Q: The target is an HTH lysR-type domain-containing protein from Clostridia: MYNLKYKIWLDNDGKVFGQGPYELLVRVKEKGSLSEAAKSMDMSYNKAFNLIKNIEGRLGFSLIKSKTGGVGGGFSLLTDDAENLLQTYAKFYKECEEALNNIFNKYFT

The starting binder is a nanobody, numbered sequentially: DVQLQESGGGLVQAGGSLRLSCAASGSISRFYDVGWWRQAPGKEREFVARILLGHIIRLADSVKGRFTISIDSAENTLALQMNRLKPEDTAVYYCFAEFDGVYWGQGTQVTVSS

Co-folded model of the target and the binder:
């Protein structure tokens, strides 16, 4: 018996968004801090910051805004664009998953 | 059109366990966000646990290490296993699911006596 495995990401001249960035932003929303979100994923702040800035550059809009700049990032909020992206990606992911499972079951079960 | 039905609530002594279940009228696995919120008397509804994209598990700090959330594919239910219950866990527990809108169950009462 086979198990279906796959990865899905959005690309625009390079990887724009996928499950990793999705989870990072979810944790930023929960913790109010990019630093704390990164720590919870065993990721350095600099690595998380660079990942977000790279994605923002490819998207053409901001994902995170700070209330006040400071050491440790102060606090971080998701932009409205980031919230919409999270929801849209999540819906897209689940619809893809359903379609892939249906096709998989047609041919291999 | 989705209907959610919680079960498994009740009265339990502090230190005890309960398992809540949430049945959906359709496939629970189609939702990108499923989970549990709770509301104690006189308090705002608060987050307890969720599963995102079918595999990303998030728990409130107050329940980490004590509660476990899972989807039972065979029974098509969302479950919340609650261990080492405390009086402050007393609340009405609500199942929720989201895809093209947010759906809530009617709630099930959990009462933890000291």
């Amino acid at each position: 018996m086979y198990n279906l495995k796959y990865k899905i990401w959005l690309d625009n001249d390079g990887k724009v968004f996928g499950q990793g960035p999705y989870e990072l932003l979810v944790r930023v929303k929960e913790k109010g801090s990019l630093s704390e979100a990164a720590k919870s994923m065993d990721m350095s702040y600099n690595k998380a910051f660079n990942l977000i800035k790279n994605i923002e550059g490819r998207l053409g809009f901001s994902l995170i805004k700070s209330k006040t700049g400071g050491v440790g990032g102060g606090f971080s909020l998701l932009t409205d664009d980031a919230e919409n992206l999270l929801q849209t990606y999540a819906k897209f992911y689940k619809e893809c998953e359903e379609a892939l499972n249906n096709i998989f079951n047609k041919y291999f079960t | 059109d989705v209907q959610l039905q919680e079960s498994g609530g009740g009265l339990v002594q502090a230190g005890g366990s309960l398992r809540l279940s949430c049945a959906a009228s359709g496939s629970i696995s189609r939702f990108y966000d499923v989970g549990w919120w709770r509301q104690a008397p006189g308090k705002e509804r608060e987050f307890v646990a969720r599963i995102l994209l079918g595999h990303i598990i998030r728990l409130a700090d107050s329940v980490k290490g004590r509660f476990t959330i899972s989807i039972d594919s065979a029974e098509n239910t969302l479950a919340l296993q609650m261990n080492r219950l405390k009086p402050e866990d007393t609340a009405v527990y609500y199942c929720f699911a989201e895809f093209d809108g947010v759906y809530w169950g009617q709630g099930t009462q959990v009462t933890v006596s000291s």

A: Every gain, loss or lack of change described here is a computational estimate, as are the structures, and none is measured.

Q: What does the first round, Phe31Tyr/Arg58Lys in CDR1 and CDR2, do to the binder?

A: It ranks far worse, with no reliable placement on the target. Binder Phe31 only grazes target Lys94, whereas binder Arg58 lies against target Arg27 and forms a salt bridge with Glu30. Lysine keeps the charge but may not replace arginine's broad, flat tip, though the pair cannot isolate that effect.

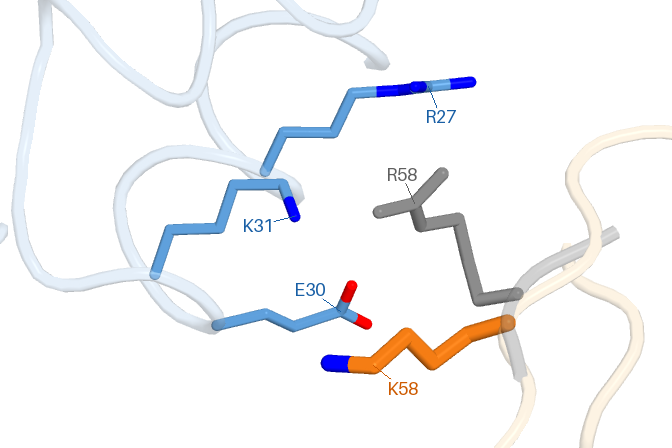
Arg58Lys, with the old side chain gray, the new one orange, and target Arg27, Glu30 and Lys31 blue. Each close-up shows one of several predicted models, with close polar atoms joined by dashes; the discussion ignores those that don't recur across predictions.

Q: What about Leu53Ile in CDR2?

A: It is predicted to bind better and becomes the template for further substitutions. Leucine touches target Tyr22, Ala90 and Tyr93; isoleucine adds Tyr89 and Lys94, suggesting that its branching fits this helical surface better. The hydrogen bond to target Gln19 passes from binder His55 to the Gly54 backbone, while binder Phe99 leaves target Lys94.

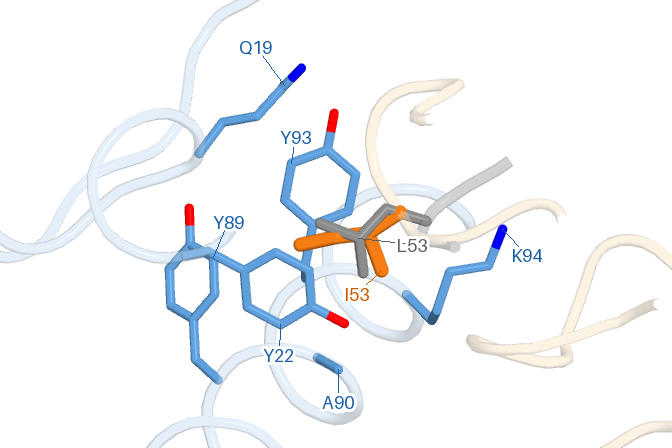
Leu53Ile among target Gln19, Tyr22, Tyr89, Ala90, Tyr93 and Lys94.

Q: And Arg30His/Glu98Gln, in CDR1 and CDR3?

A: The pair ranks better and is carried forward. The contacts hardly explain why: binder position 30 still brushes target Lys94, now also the target's Glu98, and binder position 98 still skims target Gln87.

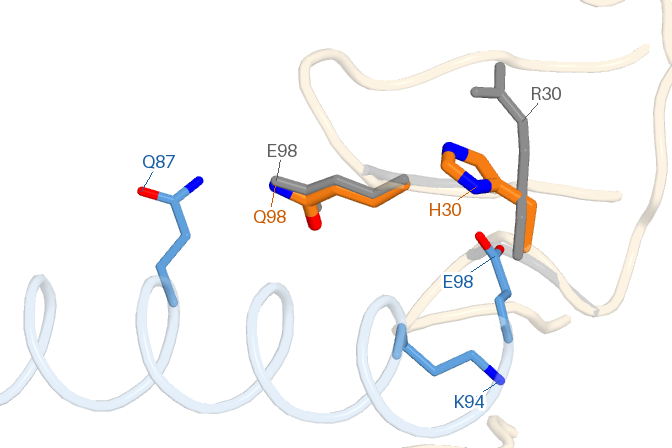
Arg30His/Glu98Gln beside target Gln87, Lys94 and Glu98.

Q: How does Phe31Gln/Tyr32Val in CDR1 fare?

A: It is expected to be a much weaker binder. Binder Tyr32 rests on target Gln87, Ala90, Lys91 and Lys94 and hydrogen-bonds to Gln87. Valine, shorter and without a hydroxyl, loses Gln87, while binder position 31 stays marginal. That loss may matter, though binder Gly54 also loses its bond to target Gln19.

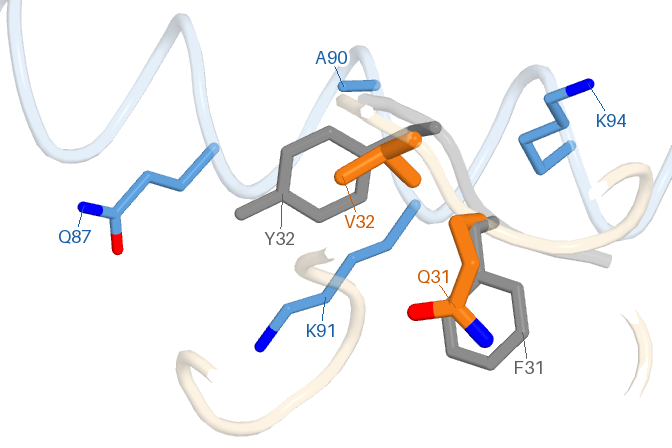
Phe31Gln/Tyr32Val with target Gln87, Ala90, Lys91 and Lys94.

Q: What comes of Phe31Arg/Ile53Asp?

A: By the model, this variant is far less likely to bind, and its position is uncertain. Putting a charge where binder Ile53 nestles among target tyrosines is probably costly, but the new arginine could contribute too.

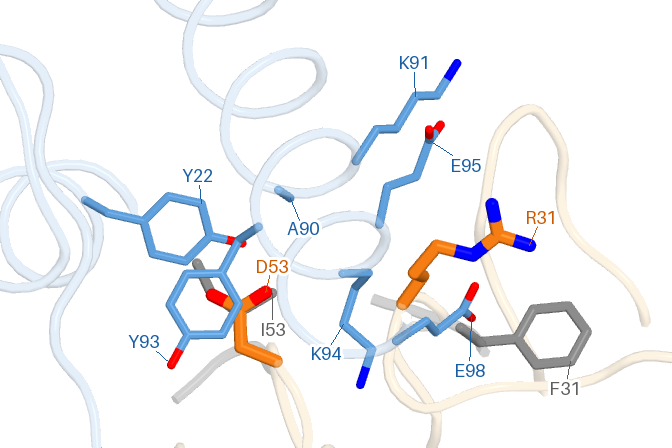
Phe31Arg/Ile53Asp laid onto the template's pose, near target Tyr22, Ala90, Tyr93 and Lys94.

Q: And Ser29Val/Phe31Leu in CDR1?

A: It ranks far worse, without a dependable complex. Binder Ser29 hydrogen-bonds to target Lys94 through its backbone, which valine could also do, and binder Phe31 is peripheral. The contacts give no clear cause; a change in loop shape is one possibility.

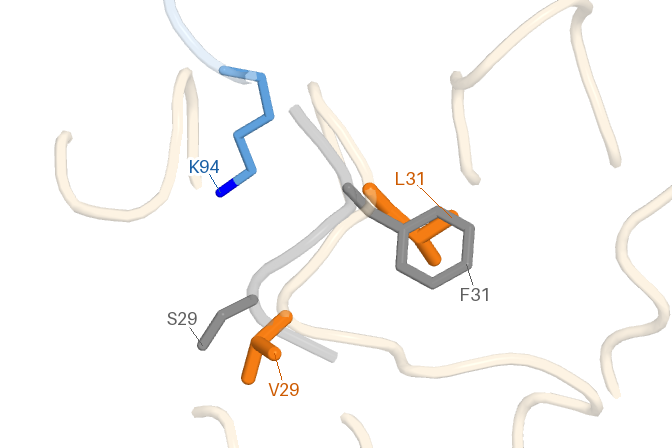
Ser29Val/Phe31Leu beside target Lys94.

Q: What does Ile53Thr do?

A: It is predicted to impair binding greatly. Threonine keeps target Tyr22, Ala90 and Tyr93 and hydrogen-bonds to the backbone of Ala90 and Lys94, but no longer packs against Tyr89 or Lys94. Binder Leu52 also loses target Tyr22, and binder Gly54 its bond to target Gln19. Polar bonds seem a poor exchange for nonpolar fit here.

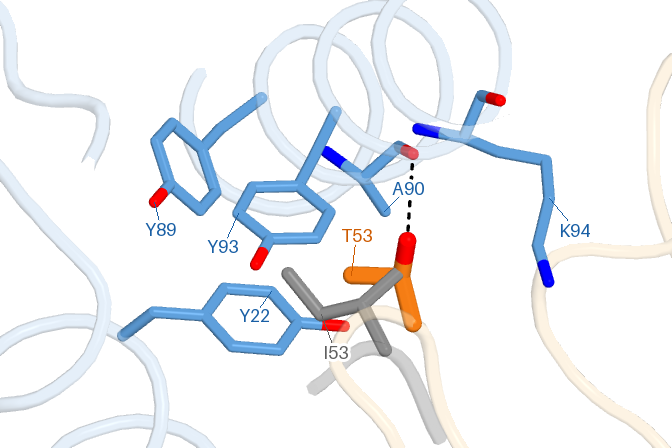
Ile53Thr among target Tyr22, Tyr89, Ala90, Tyr93 and Lys94.

Q: How about Tyr32Asn/Leu52Ile, in CDR1 and CDR2?

A: Predicted binding is far worse, and no convincing arrangement emerges. Asparagine may be too short to reach target Gln87 as tyrosine does, and isoleucine may disturb leucine's fit against target Tyr22 and Val26. Either could be responsible.

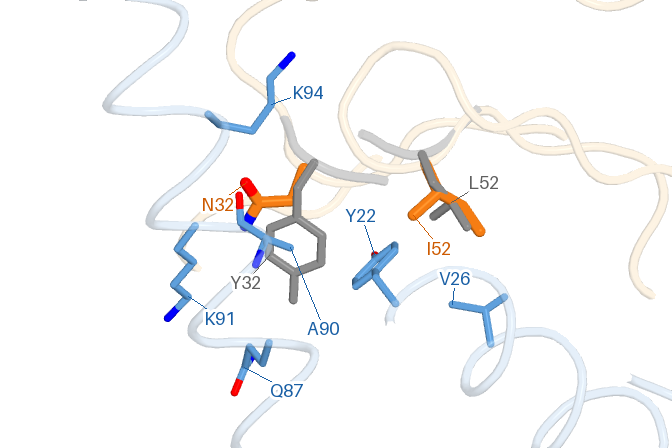
Tyr32Asn/Leu52Ile laid onto the template's pose, near target Tyr22, Val26, Gln87 and Lys91.

Q: What happens in the round with Phe31Leu/Arg58Lys?

A: A much weaker binder is expected, with no trustworthy pose. Both substitutions appear in earlier unfavorable pairs, so disruption of binder Arg58's salt bridge to target Glu30 remains plausible but unproven.

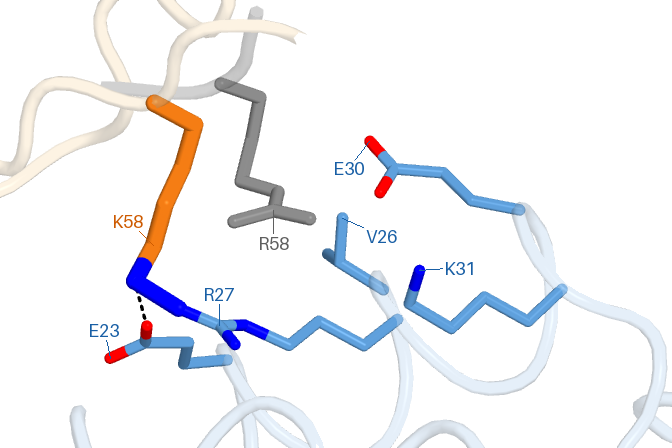
Arg58Lys with target Glu23, Val26, Arg27, Glu30 and Lys31.

Q: And His30Arg/Ile53Leu?

A: Restoring these starting residues ranks worse. Binder position 30 stays at the margin, while leucine gives up target Tyr89 and Lys94, consistent with isoleucine fitting better. Binder His55 gains a hydrogen bond to target Tyr93, but binder Gly54 loses its own to target Gln19.

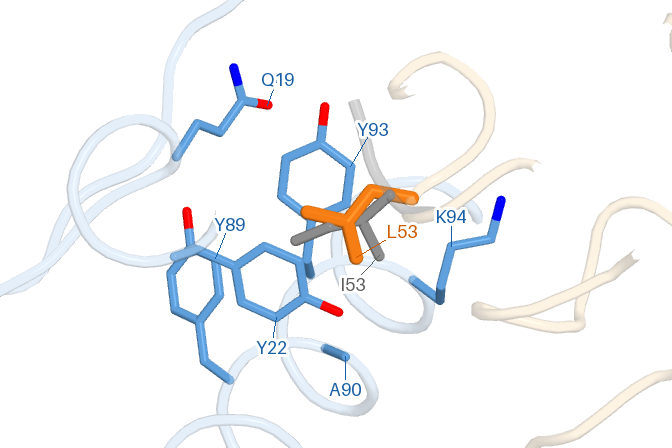
Ile53Leu among target Gln19, Tyr22, Tyr89, Ala90, Tyr93 and Lys94.

Q: Where does Phe31Tyr/Gly54Arg land?

A: The model finds it far less likely to bind and cannot place it with confidence. In the template, binder Gly54 in CDR2 bonds to target Gln19 through its backbone. Arginine might crowd that spot or restrict the loop, although it is not tested alone.

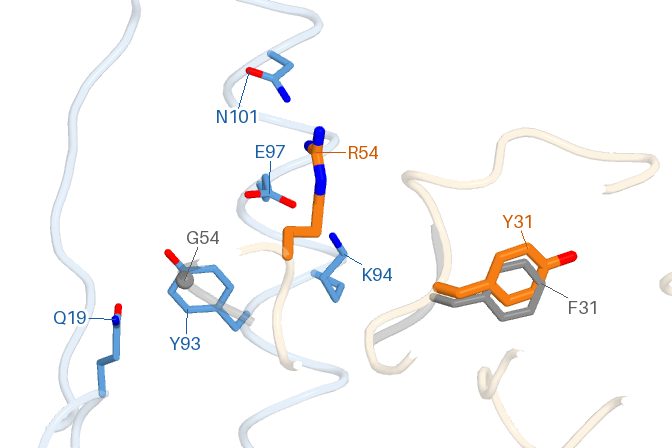
Phe31Tyr/Gly54Arg laid onto the template's pose, near target Gln19, Tyr93, Lys94 and Glu97.

Q: What about Tyr32Gln/Leu52Val?

A: It ranks far worse, and its placement is unresolved. Glutamine removes the ring lying along the target helix from Gln87 to Lys94, and valine shortens the reach toward target Tyr22 and Val26. Either or both could loosen the fit.

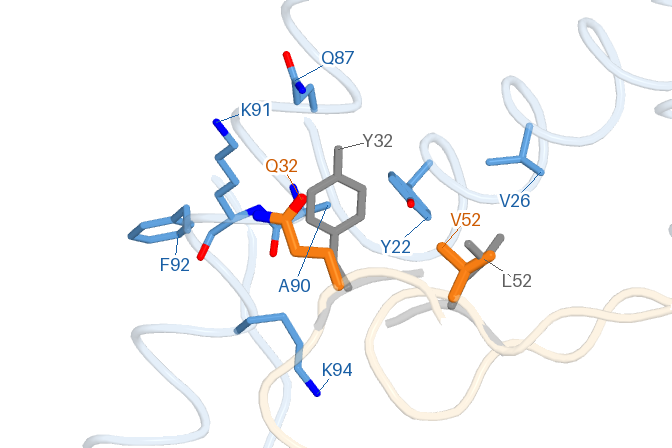
Tyr32Gln/Leu52Val laid onto the template's pose, near target Tyr22, Val26, Gln87 and Lys94.

Q: How does His55Asn/Ile56Phe in CDR2 fare?

A: It is expected to be a stronger binder and becomes the template. Binder position 55 has no lasting contact either way. Binder Ile56 touches target Gln19, Tyr22 and Glu23, whereas phenylalanine covers Glu23, Val26 and Arg27. The backbone bond to target Gln19 moves from binder Gly54 to Ile53, and binder Leu52 loses target Tyr22. The broad ring may suit this helix face, but asparagine could also help by shaping the loop.

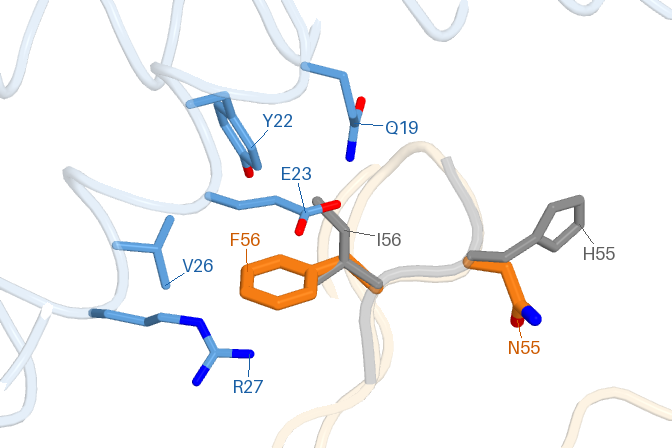
His55Asn/Ile56Phe with target Gln19, Tyr22, Glu23, Val26 and Arg27.

Q: What does Arg50Thr in CDR2 do?

A: It is predicted to bind far worse. In this template, binder Arg50 forms a salt bridge with target Glu30, while short, neutral threonine makes no persistent contact. As a lone substitution, it suggests that this charge pairing matters.

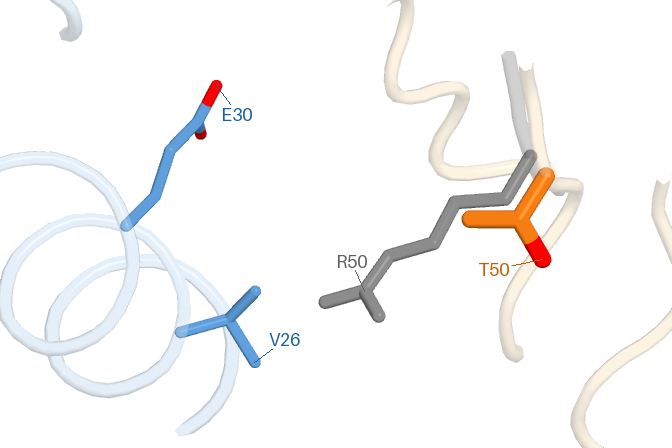
Arg50Thr beside target Val26 and Glu30.

Q: And Gln98Tyr/Phe99Leu in CDR3?

A: The pair ranks far worse, and the binder shifts. Where glutamine only skims target Gln87, tyrosine hydrogen-bonds to it and meets Tyr22, Val26 and Lys29. Binder position 99 trades packing against target Lys91 for a backbone bond to Gln87. Binder Asp33 and Trp37 gain contacts, but binder Tyr32 loses target Gln87 and binder Leu52 loses target Val26. The new contacts apparently fail to compensate.

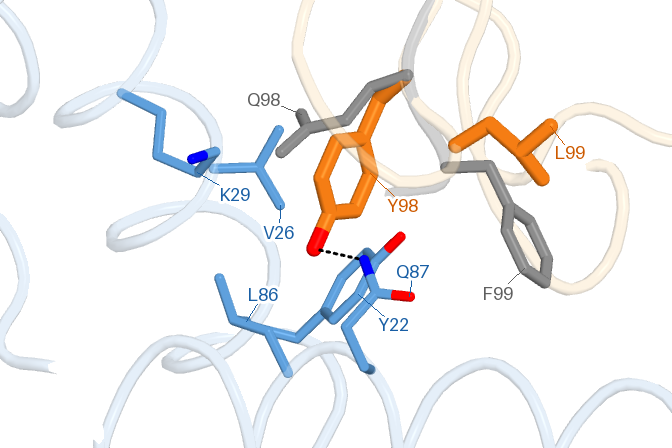
Gln98Tyr/Phe99Leu with the template laid onto the new pose, near target Tyr22, Val26, Lys29 and Gln87.

Q: What comes of Gly54Leu?

A: It is predicted to impair binding sharply. Leucine presses against target Gln19 and Tyr93, which glycine only brushes, but binder Ile53 loses its backbone bond to Gln19. Together with the arginine variant, this suggests the loop needs glycine's small size or flexibility.

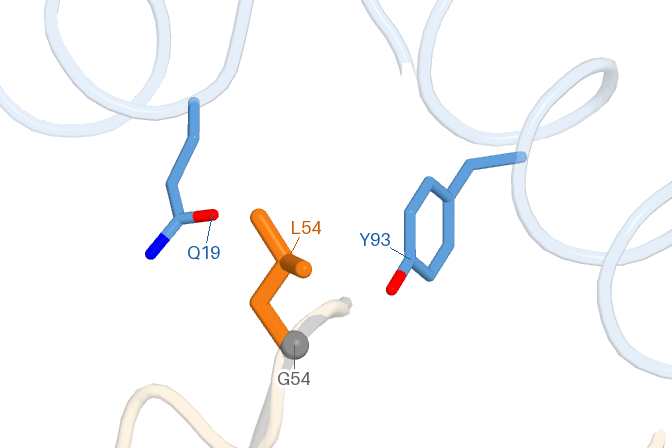
Gly54Leu beside target Gln19 and Tyr93.

Q: How about Phe31Tyr alone?

A: It ranks about the same, so the template stays. Either ring just grazes target Lys94, and binder Lys64 nears the like-charged target Lys31 without evident cost. This points to Arg58Lys and Gly54Arg as the likelier causes in the earlier pairs with Phe31Tyr, although the templates differ.

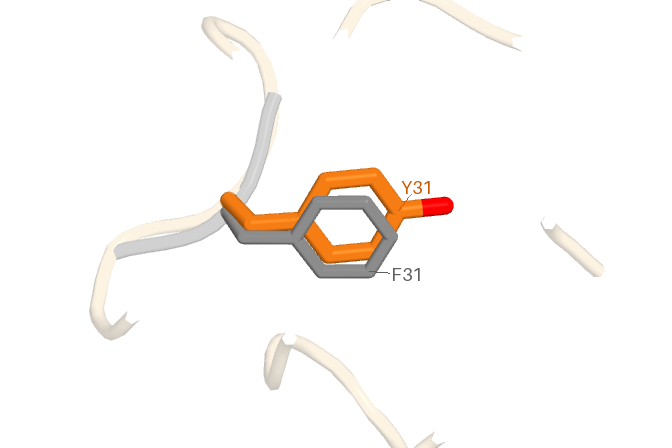
Phe31Tyr, with no target residue close enough to be drawn.

Q: Which design is best overall?

A: The one carrying Arg30His/Leu53Ile/His55Asn/Ile56Phe/Glu98Gln, which ranks far better than the start and has a confidently predicted interface: DVQLQESGGGLVQAGGSLRLSCAASGSISHFYDVGWWRQAPGKEREFVARILIGNFIRLADSVKGRFTISIDSAENTLALQMNRLKPEDTAVYYCFAQFDGVYWGQGTQVTVSS

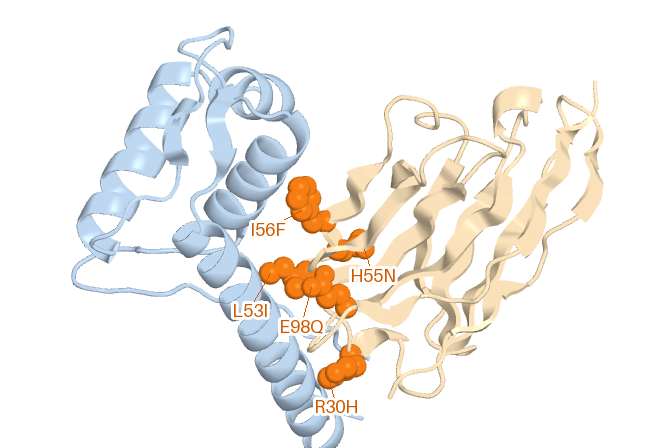
The final complex, with the target pale blue, the binder pale orange and side chains that differ from the start as orange spheres.

Q: What does this target want from a binder?

A: The predictions favor a nonpolar center in CDR2: Ile53 against target Tyr22, Tyr89, Ala90, Tyr93 and Lys94, with its backbone bonded to Gln19 and a glycine beside it at binder position 54. Binder Leu52 and Phe56 cover target Val26, though the phenylalanine's benefit is seen only together with Asn55.

Around that center, they favor binder Arg50 and Arg58 pairing with target Glu30, and an aromatic Tyr32 reaching target Gln87. The best design also keeps binder Phe99 and Asp100 at target Lys91, and the Ser29 backbone at target Lys94, though none is tested alone.

They disfavor polar residues at binder position 53, bulk at 54, losing Arg50 and, on the evidence of pairs only, shrinking Tyr32, putting lysine at 58 or remodelling CDR3 so that the binder shifts.